Substitutions in a nanobody directed at a cupin domain-containing protein

The target was a cupin domain-containing protein from Pseudomonadota.

Target sequence: MVYQILDKSWRDRNLQWEPYSCDGRKQVEIFWLYDDRANGVGPCAALLRYTPGAFVPTHLHVGTELILVLEGELTNDSGCHSAGTLEICPAGSAHSLSSTQGCVFLVIWEQPVQLLSEPI

Starting nanobody, numbered sequentially rather than by an antibody scheme: QVQLVESGGGLVQAGGSLRLSCAASGFTFDILVMAWYRQAPGKEREWVAAILLIGNETKYADSVKGRFTISRDNAKNTVYLQMNSLKPEDTAVYYCYVLNRNQYWGQGTQVTVSA

In silico complex, binder last:
């Protein structure tokens, strides 16, 4: 499969977004690129859409997480990051994420994250 | 042979204190995180406290902040949870968690806080 992920019109025509509320996520939607997990272990990747006011509580990166912002702005513990920003979250690090105005980003997980916050 | 050995659980009255220990052994790679989780009957397991070992950063769930203290003895690879001002709501099985290249969970220790 070949994806024109930098092309907003292509994304609007070709992506089917699903709600994604696990791990305390609020106002998050997902489009899976691949999911090679078995019994909750292993890599996966997706496009994520945060609608305005989205929030993801503090979570631990069990493996490296890669984030590329495609549209809008994504706020993490170090600030607000616009389209074209690439973040590498090494194993053993933690952050929370939010977006006041909404965003779309590519995420690649070497492993599923572990929640470091209370359930809602 | 990786082992996590938890101790220090038990029965205590509300307002009391307990200190949990988790001795970690058999790791061949550097430990990145040591943490405590808990699970009450019929509930999902929830995070309580963590040490992120790079930078010695500690983090706490809001419900325990100011009452619980996580600490570590580097010489023994042991993590502690000092639990003060205990409430009945703290009643749960407490699990030690260790991250290196893999995740490891302890067997759990029961903490029961009576009214």
């Amino acid at each position: 499969m070949v994806y024109q992920i930098l092309d907003k019109s292509w994304r609007d025509r070709n992506l089917q977004w699903e709600p994604y509320s696990c791990d305390g996520r609020k106002q998050v939607e997902i489009f899976w690129l691949y999911d090679d997990r078995a019994n909750g272990v292993g890599p996966c990747a997706a496009l994520l859409r945060y609608t305005p006011g989205a929030f993801v509580p503090t979570h631990l990166h069990v493996g490296t997480e890669l984030i590329l912002v495609l549209e809008g702005e994504l706020t993490n513990d170090s600030g607000c990051h616009s389209a074209g920003t690439l973040e590498i979250c090494p194993a053993g690090s933690a952050h929370s994420l939010s977006s006041t105005q909404g965003c779309v980003f590519l995420v690649i997980w070497e492993q599923p994250v572990q929640l470091l916050s209370e359930p809602i | 042979q990786v082992q996590l050995v938890e101790s220090g659980g038990g029965l205590v009255q509300a307002g009391g204190s307990l200190r949990l220990s988790c001795a970690a052994s058999g790791f061949t790679f550097d430990i990145l995180v040591m943490a405590w989780y808990r699970q009450a009957p019929g509930k999902e397991r929830e995070w309580v406290a963590a040490i992120l070992l790079i930078g010695n950063e500690t983090k706490y769930a809001d419900s325990v902040k100011g009452r619980f203290t996580i600490s570590r003895d580097n010489a023994k690879n042991t993590v502690y949870l000092q639990m003060n001002s205990l409430k009945p709501e703290d009643t749960a099985v407490y699990y030690c968690y260790v991250l290196n290249r893999n995740q490891y969970w302890g067997q759990g220790t029961q903490v029961t806080v009576s009214a």

All structures and binding effects described here were computed, and only experiment could confirm them.

Mutant 1. With p.Leu32Phe, predicted binding deteriorated sharply versus the reference (the best design so far, here the starting nanobody). Leu32, in the binder's CDR1, had packed against Ala91 in a target loop, but the mutant could not be placed reliably on the target. Phenylalanine is also hydrophobic, though larger and more rigid, so the site may have lacked room for a ring. The reference was retained.

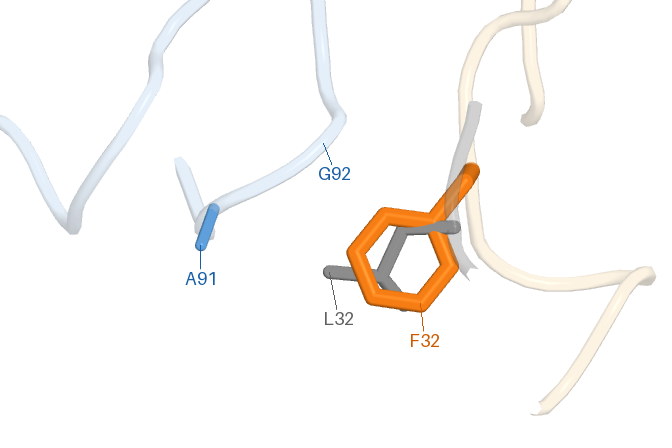
The p.Leu32Phe site beside target Ala91 and Gly92, with the old side chain gray, the new one orange and target residues blue. Dashes in these pictures mark polar contacts in a single prediction; the text follows the consensus of the predictions, so the two can differ.

Mutant 2. The pair p.Tyr97Met and p.Gln103Ser gave a loss in predicted affinity. In the binder's CDR3, Tyr97 had rested on target Leu60 and Gln103 on target Val62. Met97 found no steady partner, while Ser103 packed against target Ile120 and hydrogen-bonded to its backbone. The whole pose shifted: binder Leu32 took up target Val62 as binder Leu99 left it, and binder Tyr37 gained contacts with target Leu116 and Pro119. These gains apparently did not repay the loss of CDR3 packing on the target's hydrophobic residues. Neither substitution was kept.

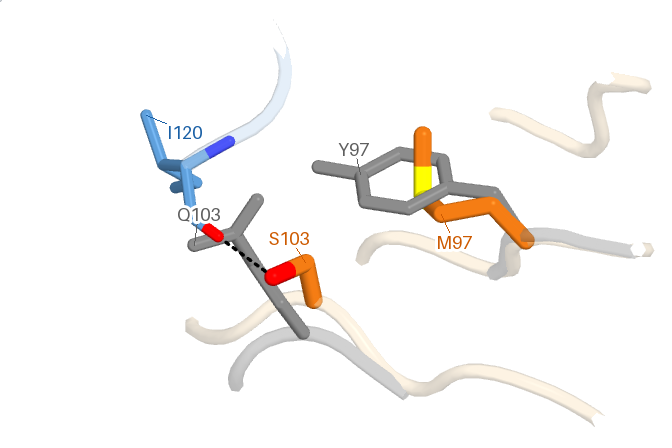
The p.Gln103Ser and p.Tyr97Met sites with target Ile120, the old binder laid onto the new pose.

Mutant 3. Together, p.Leu52Arg and p.Leu99Tyr greatly weakened predicted binding. Binder Leu52, in CDR2, had only grazed target Leu60, Gly92, Ala94 and Leu116, while Leu99, in CDR3, had packed on target Val62. No dependable pose remained. A charge beside nonpolar residues or a bulky ring against a valine could each have been responsible, and both were discarded.

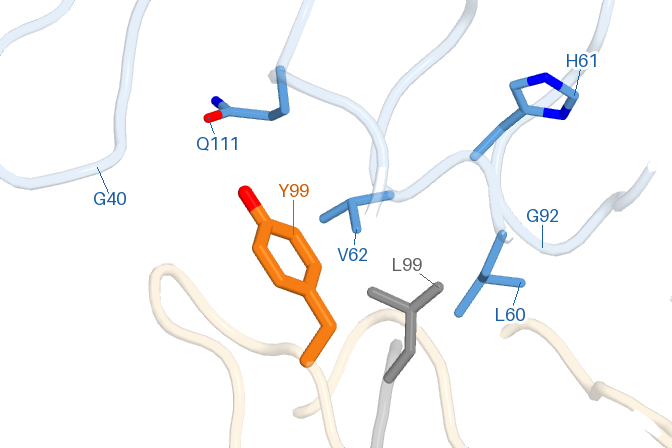
The p.Leu99Tyr site among target Gly40, Leu60, His61, Val62, Gly92 and Gln111.

Mutant 4. The substitution p.Leu99Ile made the binder bind far worse in the model. Leucine had lain against target Val62, whereas the isoleucine mutant had no well-defined position on the target. The two side chains are isomers that differ in branching, which suggested that exact shape mattered here, although the contacts did not reveal why. Leucine stayed.

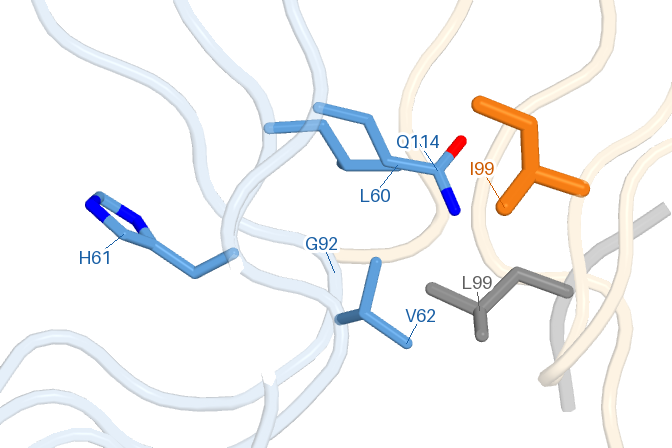
The p.Leu99Ile site near target Leu60, His61, Val62, Gly92 and Gln114.

Mutant 5. With p.Ala50Met and p.Leu99Gln, computed binding fell far below that of the reference. Binder Ala50, in CDR2, had lightly touched target Leu116, and no convincing complex was found after the change. Methionine may have crowded that spot, or the polar amide of glutamine may have been a poor replacement for leucine against target Val62. The pair was dropped.

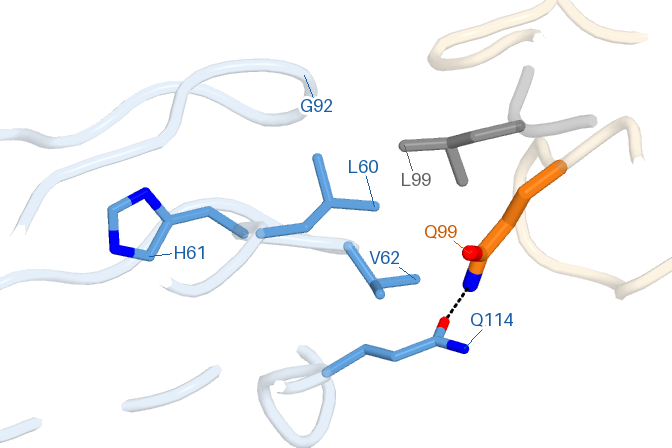
The p.Leu99Gln site near target Leu60, His61, Val62, Gly92 and Gln114.

Mutant 6. The substitution p.Tyr97Asp brought a large loss in predicted affinity. The tyrosine ring had covered Leu60 on a target strand, and with aspartate the pose became uncertain. A short, charged side chain offers little nonpolar surface and is costly to remove from water, so it probably suited this leucine poorly. The reference was unchanged.

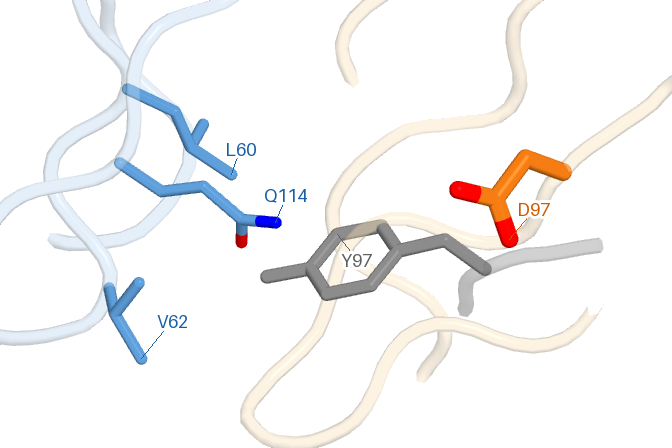
The p.Tyr97Asp site with target Leu60, Val62 and Gln114.

Mutant 7. Combining p.Leu52Ile with p.Leu99Lys severely weakened modelled binding. The light contacts of binder Leu52 and the packing of binder Leu99 on target Val62 gave way to an unresolved pose. Lysine would have brought a charge to a hydrophobic contact, but the seemingly mild change at position 52 could not be cleared of blame. Neither was carried forward.

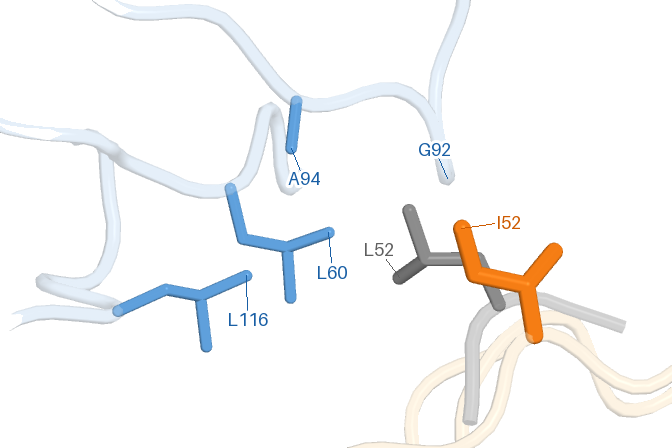
The p.Leu52Ile site with target Leu60, Gly92, Ala94 and Leu116, the mutant laid onto the earlier design's pose.

Mutant 8. The substitution p.Gly55Glu made the binder bind better in the prediction. Gly55, in CDR2, had made no lasting contact. Glutamate reached a target strand, packing on Ser93 and hydrogen-bonding to the backbone of Ala94, and binder Tyr37, in the framework, gained a hydrogen bond to target Gln114. A carboxylate is a good acceptor for an exposed backbone amide, so the longer side chain probably supplied an anchor that glycine could not. This mutant became the reference.

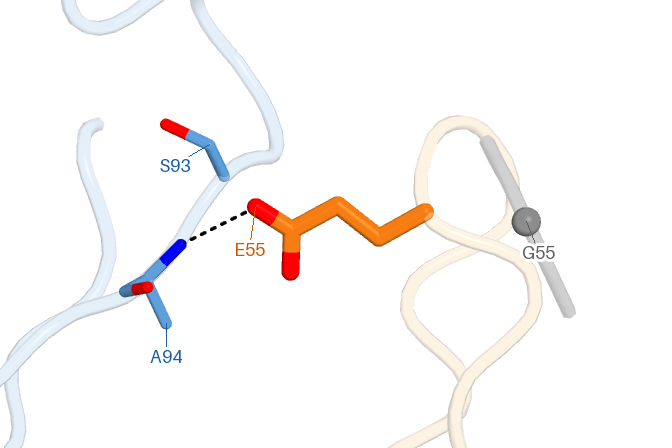
The p.Gly55Glu site with target Ser93 and Ala94, the old binder laid onto the new pose.

Mutant 9. With p.Leu52Phe and p.Tyr97Lys, predicted binding deteriorated steeply versus the new reference. Binder Tyr97 had by now been packing on target Leu60 and Gln114 and hydrogen-bonding to the latter, while binder Leu52 still made only glancing contacts. The mutant had no trustworthy pose. Exchanging the ring for a flexible, charged chain was a plausible cause, as was added bulk at position 52. Both substitutions were set aside.

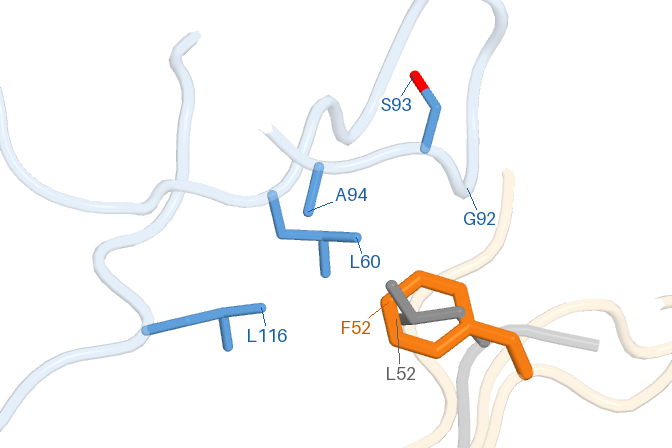
The p.Leu52Phe site with target Leu60, Gly92, Ser93, Ala94 and Leu116, the mutant laid onto the earlier design's pose.

Mutant 10. The pair p.Val33Ala and p.Leu99Val gave a gain in predicted affinity. In the binder's CDR1, Ala33 kept the contact with target Leu60 but gave up the one with Gly92, and in CDR3 Val99 still packed on target Val62. Elsewhere, binder Ala50 settled on target Leu116, binder Tyr37 hydrogen-bonded to the backbone of target Leu115, and binder Arg101 formed a salt bridge with target Glu110, although binder Gln103 loosened its hold on target Val62. Smaller nonpolar side chains may have let the surfaces seat better, but neither substitution could be credited alone. Since valine branches as isoleucine does, branching by itself did not account for mutant 4. Both substitutions entered the reference.

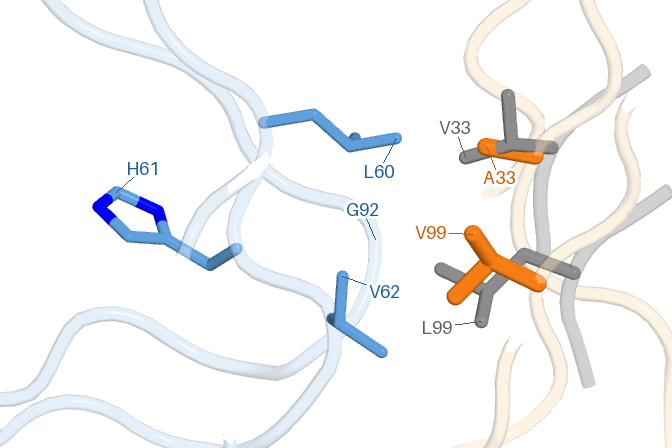
The p.Leu99Val and p.Val33Ala sites with target Leu60, His61, Val62 and Gly92.

Mutant 11. On its own, p.Gln103Pro greatly weakened predicted binding. Binder Gln103 had only brushed target Gly40, Val62 and Gln114, and proline made no steady contact. The salt bridge between binder Arg101 and target Glu110 also disappeared. Proline restricts the backbone, so it may have bent this version of CDR3 into a less suitable shape. The reference stood.

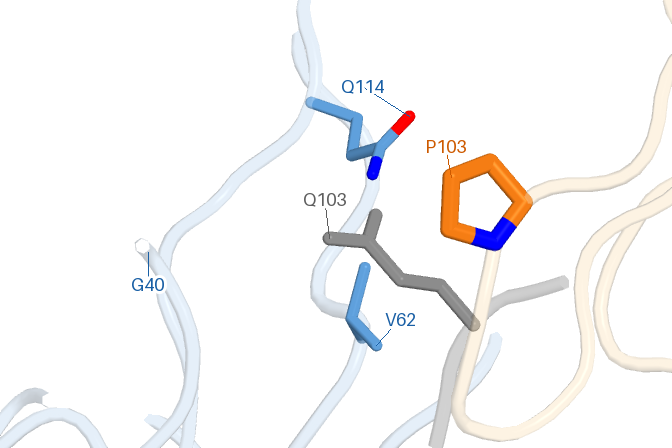
The p.Gln103Pro site near target Gly40, Val62 and Gln114.

Mutant 12. The substitution p.Tyr97Phe made the binder bind much worse in the model. Tyrosine had packed on target Gln114 in the reference, and phenylalanine packed on both Gln114 and Leu60, while binder Tyr37 lost its hydrogen bond to target Gln114. Removing the hydroxyl may have disturbed the polar arrangement there, but the contacts did not explain so large a decline. Tyrosine was retained.

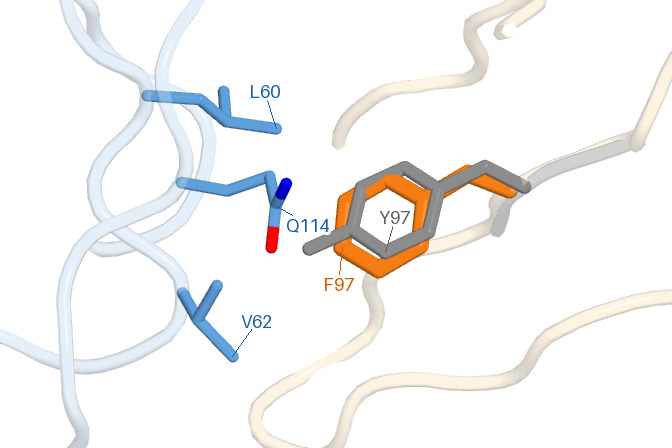
The p.Tyr97Phe site with target Leu60, Val62 and Gln114.

Mutant 13. With p.Leu32Ser, p.Leu52Phe and p.Tyr97Gly, computed binding dropped far below that of the reference. No credible pose was obtained. Serine removed most of the nonpolar surface that had met target Ala91, glycine removed the ring that had met target Gln114, and phenylalanine enlarged a lightly contacting CDR2 residue. Their effects could not be separated, and none was kept.

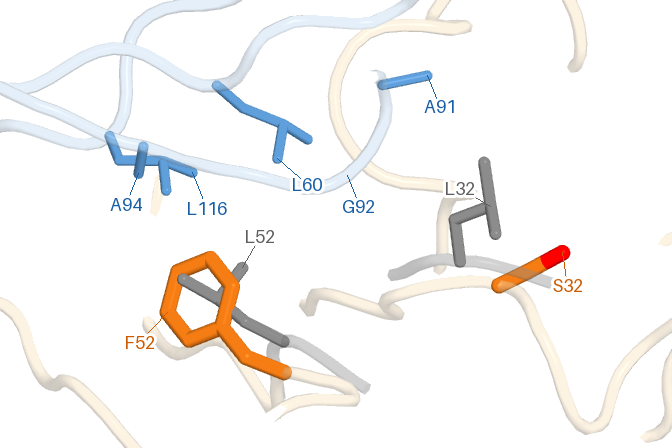
The p.Leu52Phe and p.Leu32Ser sites with target Leu60, Ala91, Gly92, Ala94 and Leu116, the mutant laid onto the earlier design's pose.

Mutant 14. The combination of p.Tyr97Phe, p.Arg101Gly and p.Gln103Pro gave a gain in predicted affinity. Binder Phe97 now spanned target Leu60, Val62 and Gln114. Position 101 traded its salt bridge with target Glu110 for a backbone-to-backbone hydrogen bond with target Val62. Binder Pro103 packed on target Val41 and Val62, where glutamine had made only faint contacts, and binder Asn102 gained a hydrogen bond to target Gln111. Binder Tyr37 again lost its bond to target Gln114, so that bond was evidently dispensable here. The phenylalanine and proline had each been strongly unfavorable alone. Glycine's backbone freedom may have allowed a loop shape that accommodated both, although it was never tested separately. All three passed into the reference.

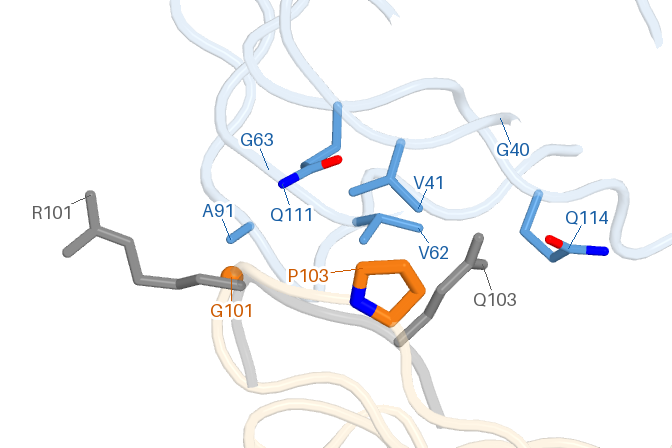
The p.Arg101Gly and p.Gln103Pro sites with target Gly40, Val41, Val62, Gly63, Ala91, Gln111 and Gln114.

Mutant 15. Together, p.Leu52Arg and p.Lys59Met sharply weakened predicted binding. Both binder residues had made only marginal contacts from CDR2, Lys59 with target Ala94 and Leu116, yet the mutant could not be positioned with confidence. As in mutant 3, arginine may have been ill suited to the nonpolar surroundings of position 52, but its share was again unknown. The reference was kept.

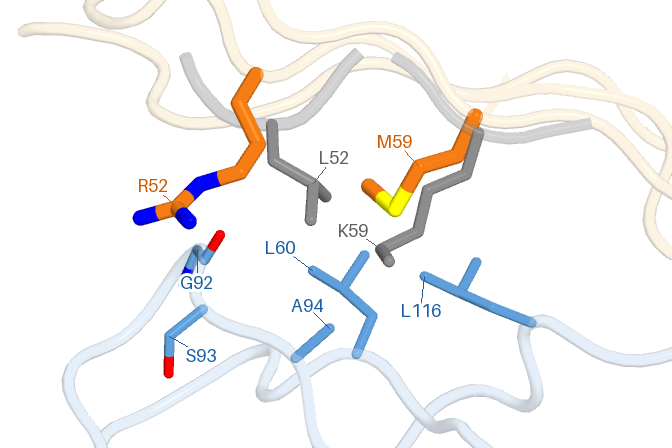
The p.Leu52Arg and p.Lys59Met sites with target Leu60, Gly92, Ser93, Ala94 and Leu116, the mutant laid onto the earlier design's pose.

Mutant 16. The pair p.Phe97Gln and p.Asn102Ile made the binder bind far worse in the prediction. It removed the ring lying across target Leu60, Val62 and Gln114, along with the amide that had hydrogen-bonded to target Gln111, and no reliable pose survived. A polar group at a largely hydrophobic contact and a nonpolar group at a polar one were both likely mismatches. Neither was adopted.

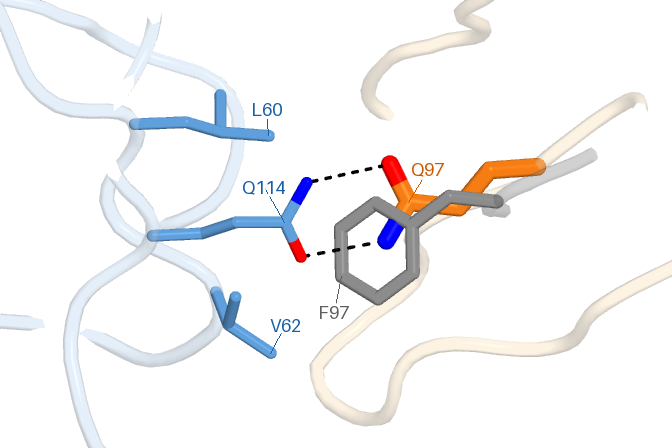
The p.Phe97Gln site with target Leu60, Val62 and Gln114.

The best design overall was mutant 14, which carried p.Val33Ala, p.Gly55Glu, p.Tyr97Phe, p.Leu99Val, p.Arg101Gly and p.Gln103Pro. Its interface was modelled with confidence, and its predicted binding was far better than that of the starting nanobody.

Final sequence: QVQLVESGGGLVQAGGSLRLSCAASGFTFDILAMAWYRQAPGKEREWVAAILLIENETKYADSVKGRFTISRDNAKNTVYLQMNSLKPEDTAVYYCFVVNGNPYWGQGTQVTVSA

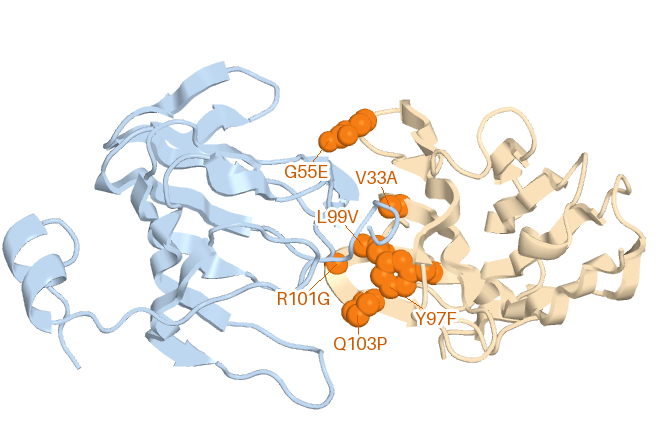
The whole final complex, with the target pale blue, the binder pale orange and side chains that differ from the start as orange spheres.

For this target, the predictions favored close nonpolar packing around its Leu60 and Val62. On the binder, that meant an aromatic ring at position 97 and small aliphatic side chains at 33 and 99, with leucine retained at 32 against target Ala91. Phenylalanine at 97 and proline at 103 were favored only in combination with each other and Gly101, in a loop that also hydrogen-bonded to target Val62 through its backbone and to target Gln111 through Asn102. The one individually demonstrated gain in predicted binding came from an acceptor at binder position 55, a glutamate reaching the backbone of target Ala94.

The binder's framework held the target's terminal loop: Tyr37 and Trp105 met target Gln114, Trp47 met target Leu116 and Ser117, and Ser63 hydrogen-bonded to target Glu118. These positions were never varied, nor were binder Glu46 and Asp62, which lay close to the like charge of target Glu118.

The predictions argued against a ring at binder position 32, nonaromatic residues at 97, and isoleucine at 99. Bulky, polar or charged residues at 99, and every replacement of the lightly contacting Leu52, also fared badly, though always in company with other substitutions. Throughout, the predictions favored side chains that fitted their neighbors, and the value of a substitution in CDR3 could depend on the rest of the loop.